Mutating a minibinder against a Chloropicon PH domain

The target is a PH domain-containing protein from Chloropicon, and the sequence used here may be just one domain of it. The site spreads over several strands, their connecting loops and a little helical surface, mixing exposed hydrophobic side chains with charges of both signs.

Target sequence: MSENTKSGFLFKRRNKFPRSWQKRYFTIVQAGSQYVLQYYFKEEDASNEEVLPVGVCELETVNKFEMKDGIISFEAFQINKERNKEWYLKADSEEELQAWAKKIEEFSD

Starting binder, 76 residues: QPPRRSEDDRAILTLQDGSTVELRGVDLLRQAYAAARRRNPDELRRNGSVPGRITFIDEDGNESPMTIAAMLPDDD

The predicted pose of the binder on its target:
């Protein structure tokens, strides 16, 4: 298992109104020569070949990265919907949020 | 550490009907999503997504599979 991957639950902000936080299972996986941030509704979905990722974000396109007030935010291309998107993520702890921030920045630079 | 990019990198997209599309060059993942949409427009409209499996093949022949789903814009 590569040190360049990470998986775990995060809360992502709903893209539409009303704004709310949705618990999702996120994974960072290698996709050829790049890394993507994917998410699923449930943890078991990530290991089920019949379940498709709900969202897929190209980490090399991350910009405007910020970690403020317990929220990771950035812009990045969501390849499965072919659009740039603002991403807002929370974690269960500051320690986990910092681990995610480090990983996301590592692959976006 | 991110892997090196190569113009000779390739991938094989396998669709649900078993058909395959060979992809070459840069931006293989983007090519795979585009191919899935192009080959399955009715499924995209009907289901909101087109599933596929991409197998990346590096210059040494190592295979790395990945499941994808090309979706309509604005779905969450």

All structures and binding effects here are computed, so however reasonable they look, none has been measured. Each mutant is compared with the reference, meaning the best design so far. Mutations always refer to the binder.

The first mutant is R4E/L29S/R37P/D75Y. R4 grazes the target's S33, L29 packs against its I79, and D75 rests on its K81. R37 forms a salt bridge with target E82 and a hydrogen bond to the backbone of N80. The set is predicted to be very harmful, and no reliable pose emerges. Proline in a helix and the loss of a hydrophobic contact are both plausible causes, but they cannot be separated.

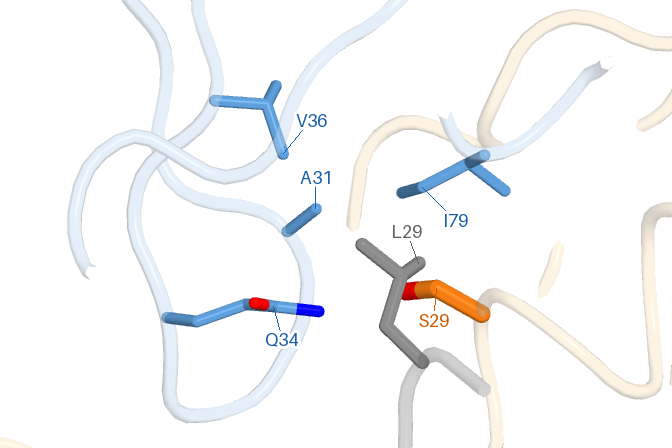
L29S beside target A31, Q34, V36 and I79, with the old side chain gray, the new one orange and target residues blue. Each close-up shows one of several predicted models, with close polar atoms joined by dashes; the discussion ignores those that don't recur across predictions.

M71Q changes a strand residue that pairs its backbone with target N80 and packs against N80 and K81. It is predicted to be harmless, with no real gain, and the reference stays. Glutamine keeps the pairing and adds a hydrogen bond to N80, while binder D75 loses its backbone bond to target K81. These changes may roughly cancel.

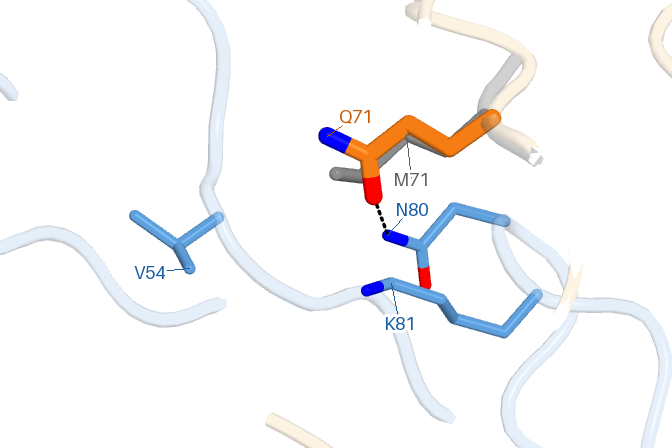
M71Q with target V54, N80 and K81.

P51T replaces a strand proline that only brushes target L52. This mutant is more likely to bind, by the model, and becomes the reference. Threonine touches L52 just as lightly, so the contacts do not explain the gain. It may simply suit a strand better, having the backbone NH that proline lacks.

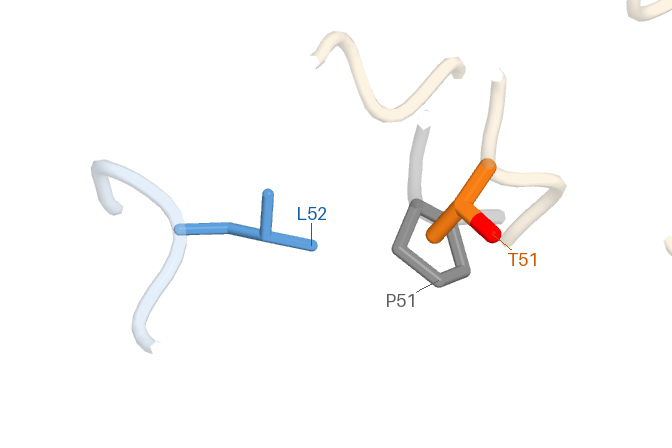
P51T with target L52.

In R5G/L29F/Y33K/D76N, the old R5 lies against target S33 and forms a salt bridge with E60. Binder L29 packs on the target's Q34 and I79, Y33 on its I79 and N80, and D76 hydrogen bonds to its N15. Predicted binding weakens sharply, and the model cannot place the binder with confidence. Altering both helix residues that cover target I79 may be costly, though neither mutation is isolated.

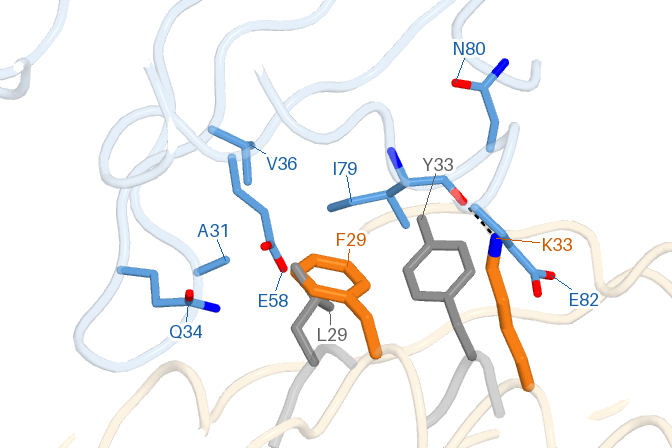
L29F/Y33K amid target A31, Q34, I79, N80 and E82.

R4Y/R5H/L29N/F56W again changes R4 and R5, by target S33 and E60, and L29, on target Q34 and I79. It also enlarges F56, which sits on the target's A31 and G32. The mutant is far less likely to bind, by the model, and has no dependable pose. Asparagine is a poor substitute for leucine in hydrophobic packing and tryptophan might crowd its spot, but these are guesses.

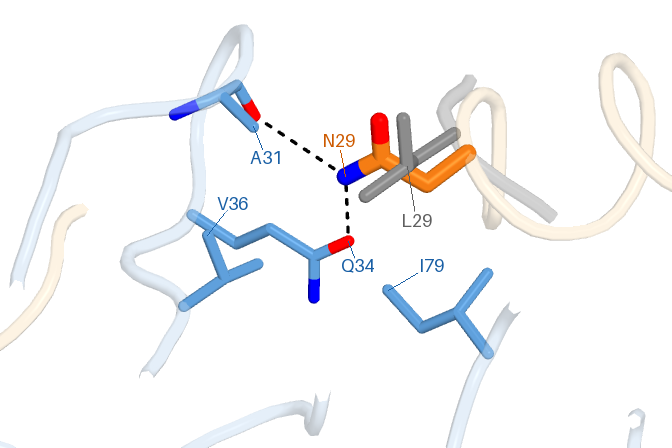
L29N with target A31, Q34, V36 and I79.

R5E/P73Y reverses the charge that pairs with target E60 and replaces a proline in slight contact with target K81. The pair is predicted to do great harm, leaving no trustworthy pose. Glutamate could be repelled by E60, although tyrosine might equally disturb the binder's C-terminal tail.

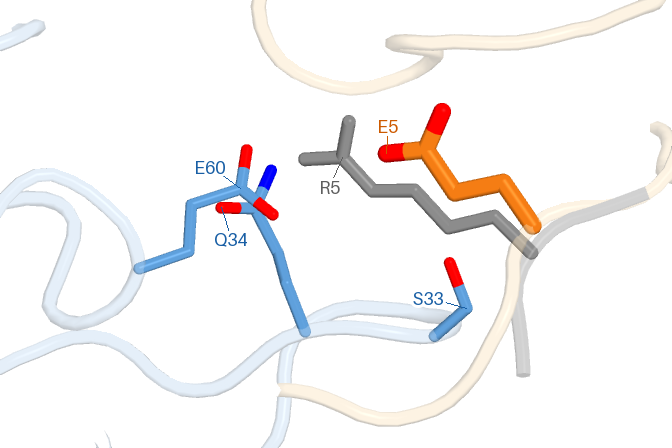
R5E with target S33, Q34 and E60.

D75M removes a tail aspartate that, in this reference, only just reaches target K16. It is predicted to weaken binding. Methionine finds no lasting contact with the target. A negative charge near lysine is probably useful even without a close pairing.

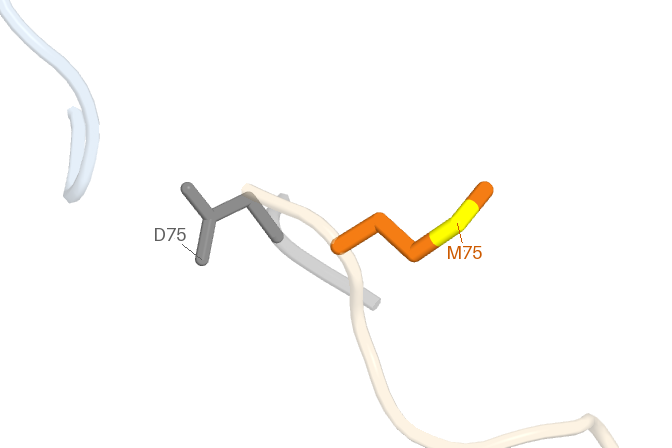
D75M, with the old binder laid onto the new pose and no target residue close enough to draw.

R5F/D9R/R37E/F56R touches several parts of the interface. R5 pairs with target E60, D9 grazes target S33, R37 holds target N80 and E82, and F56 covers target A31 and G32. By the model, binding becomes much less likely, and no convincing pose is found. Glutamate at 37 would face the like charge of target E82, and arginine at 56 would put a charge on a small nonpolar patch. Any of the mutations could contribute.

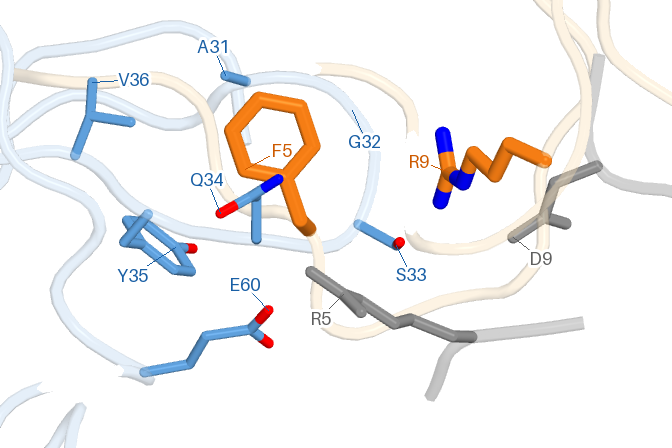
R5F/D9R laid onto the earlier design's pose, near target G32, S33, Q34, Y35 and E60.

P3Q swaps out a proline that packs on target S33. Predicted binding is essentially unchanged, so the reference is kept. Glutamine makes no stable contact, which suggests that this bit of packing contributes little.

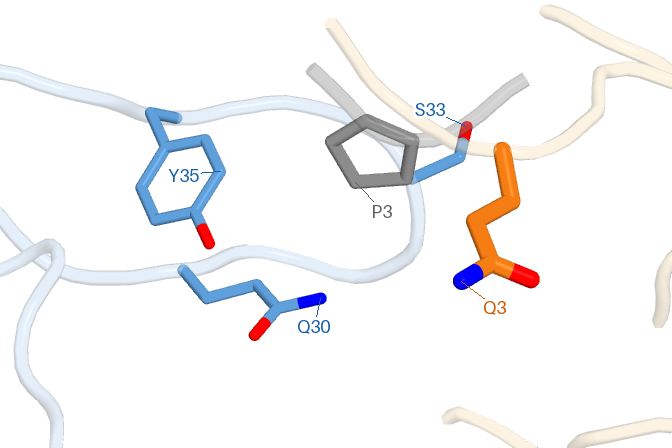
P3Q with target Q30, S33 and Y35.

Next door, P2R replaces a proline that scarcely meets target E106. The mutation is predicted to be helpful and is carried forward. Arginine packs against target F107. Its length probably lets it reach the aromatic ring, and its charge may suit the acidic residues nearby.

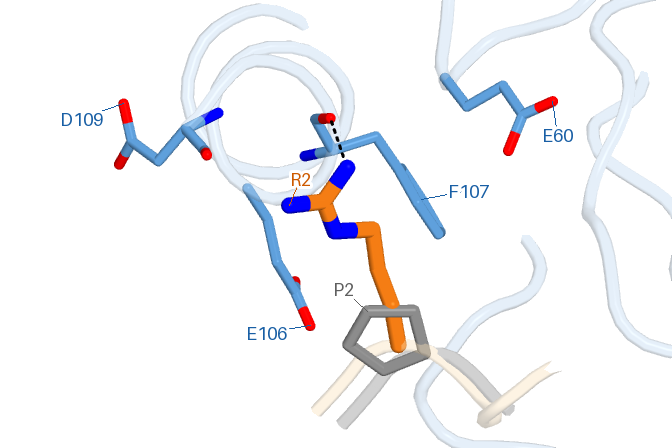
P2R with target E60, E106, F107 and D109.

M71Q now returns on the reference carrying P2R/P51T, where methionine pairs with the backbone of target N80 and packs on K81. This time it is predicted to be harmful and is not kept. Glutamine preserves both interactions and again adds a hydrogen bond to N80, so the contacts give no reason for the drop.

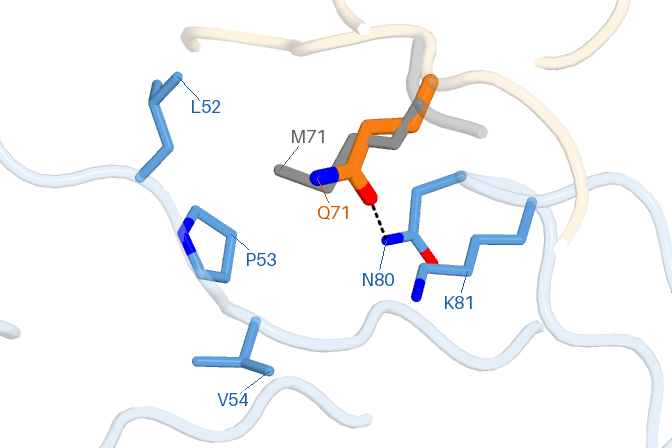
M71Q on the P2R/P51T background, with target V54, N80 and K81.

R5P/R39H/E43Q/M71Q combines that mutation with the replacement of R5, still on target S33 and E60, and of R39 and E43, which have no steady target contact. Together they are predicted to strengthen binding, giving a new reference. P5 keeps the S33 packing without the salt bridge, H39 and Q43 stay off the target, and Q71 makes the same contacts as before.

Elsewhere, binder R2 gains packing on target Y35 and a hydrogen bond to the backbone of E106, and binder R4 pairs with target D109, while binder L29 leaves target I79. Proline may stiffen the N-terminus in a useful shape, but no single mutation can be credited. The bridge to target E60 is evidently dispensable here.

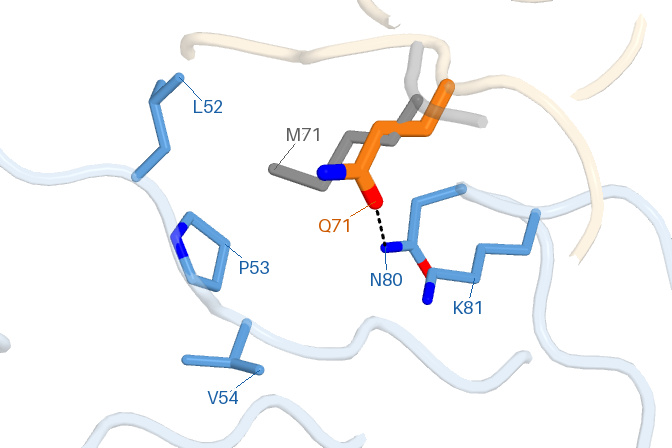
M71Q within R5P/R39H/E43Q/M71Q, with target V54, N80 and K81.

T67R lengthens a strand residue that packs against target L52. The prediction is neutral, and the reference stands. Arginine keeps that packing and hydrogen bonds to the backbone of target E49. Binder D74 gains contact with target K81, but binder A69 loses contact with L52, so this looks like an even trade.

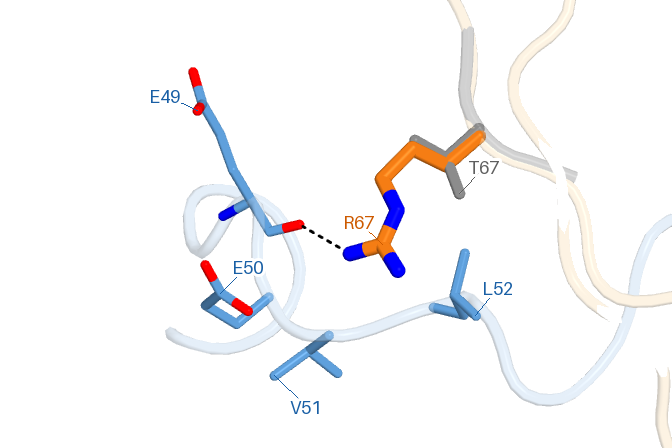
T67R with target E49, E50, V51 and L52.

Y33A/D74P removes the ring lying on target I79 and N80 along with the aspartate paired with target R83. The mutant is predicted to weaken binding greatly. A33 hardly reaches the target's I79 and E82, and P74 packs on its K81 with no salt bridge. Binder R30 also loses target I79, and binder R37 loses its bond to target N80. New packing by binder L29, T51 and Q71 does not compensate. The tyrosine may support its helix neighbours, though the lost tail charge could matter too.

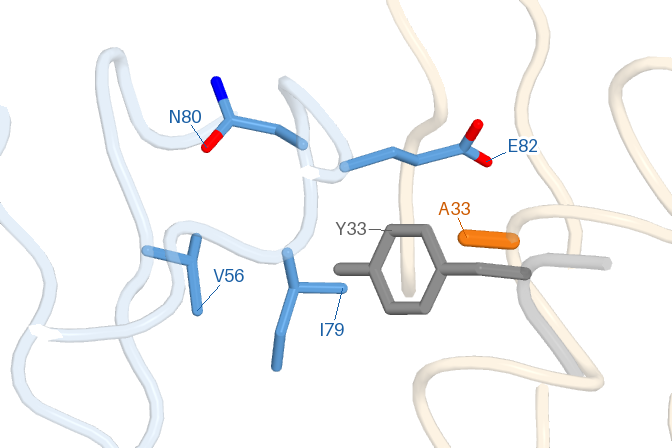
Y33A with target V56, I79, N80 and E82.

A36L/N40F changes a helix residue and a loop residue, neither in steady contact with the target. The model rates this mutant more likely to bind, and it becomes the reference. The new side chains also stay off the target, yet binder D74 now packs on target K81, and binder D76 forms salt bridges with target K12 and R24. The larger hydrophobic residues may firm up the binder and indirectly position its tail, but the contacts do not show how.

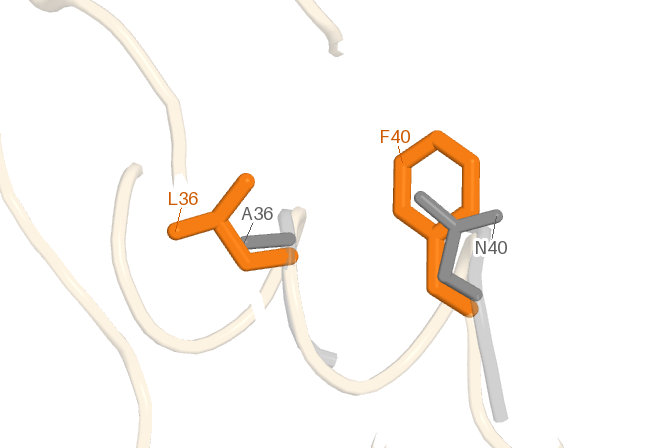
A36L/N40F, with no target residue close enough to draw.

R4L/A69R replaces the arginine paired with target D109 and an alanine that lightly touches target L52 and N80. The combination is predicted to be harmful. L4 merely skims target S33, while R69 packs on target L52 and hydrogen bonds to the backbone of P53. In the tail, D75 loses target K16 and D76 loses its bridge to target K12. The lost charge pairs at both ends probably outweigh the new contacts.

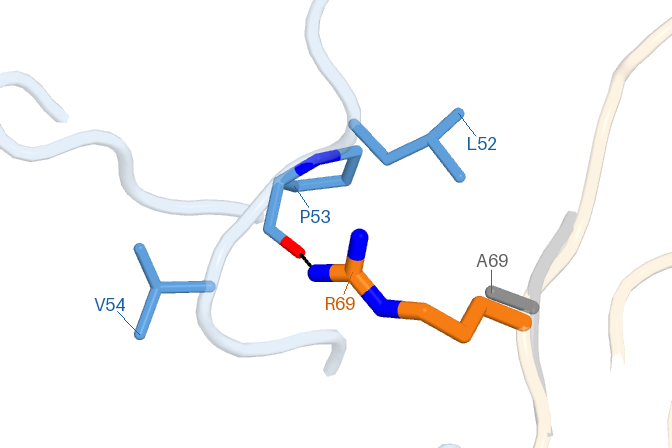
A69R with target L52, P53 and V54.

F56I changes only the ring that covers target A31 and G32. Predicted binding is much weaker. Isoleucine reaches A31 but not G32. Binder M66 also comes off target A31, P5 off target S33 and R4 off target D109, and scattered new contacts from binder P3, L29 and D76 do not make up for it. Glycine leaves the target backbone exposed, and a flat ring probably lies on it better than a branched side chain can.

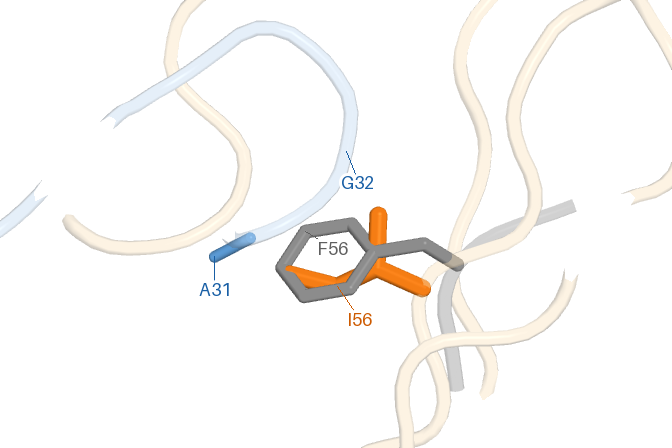
F56I with target A31 and G32.

The best design overall carries P2R/R5P/A36L/R39H/N40F/E43Q/P51T/M71Q. By the model it is far more likely to bind than the starting design, and its interface is predicted with confidence.

Final sequence: QRPRPSEDDRAILTLQDGSTVELRGVDLLRQAYAALRRHFPDQLRRNGSVTGRITFIDEDGNESPMTIAAQLPDDD

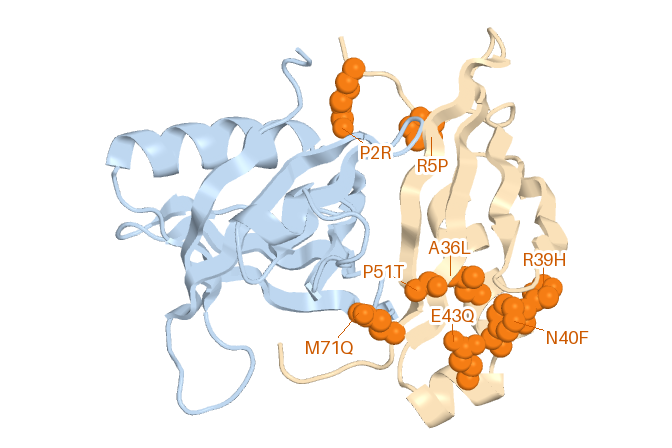
The final complex, with the target pale blue, the binder pale orange and side chains that differ from the start as orange spheres.

The predictions favor a binder that covers the target's A31 and G32 with phenylalanine at 56, supported by M66 and L29. They also favor a helix that presents R30, Y33 and R37 to the target's I79 and N80, with the arginines pairing with its E58 and E82. The evidence is most direct for F56, since Y33, L29 and R37 change only alongside other residues and R30 is never varied. Position 71 pairs with target N80 through its backbone, whether it is methionine or glutamine.

At the ends, the predictions favor matching charges. Binder R2 lies on target Y35 and F107, and R4 pairs with target D109. The acidic D74, D75 and D76 meet the target's basic K12, K16, R24, K81 and R83. Away from the main contacts, threonine at 51 and the L36/F40 pair are also favored. The model argues against trading the ring at 56 for a branched side chain, stripping charge from the tail, or changing several interface residues at once. An added hydrogen bond is not enough to predict a gain.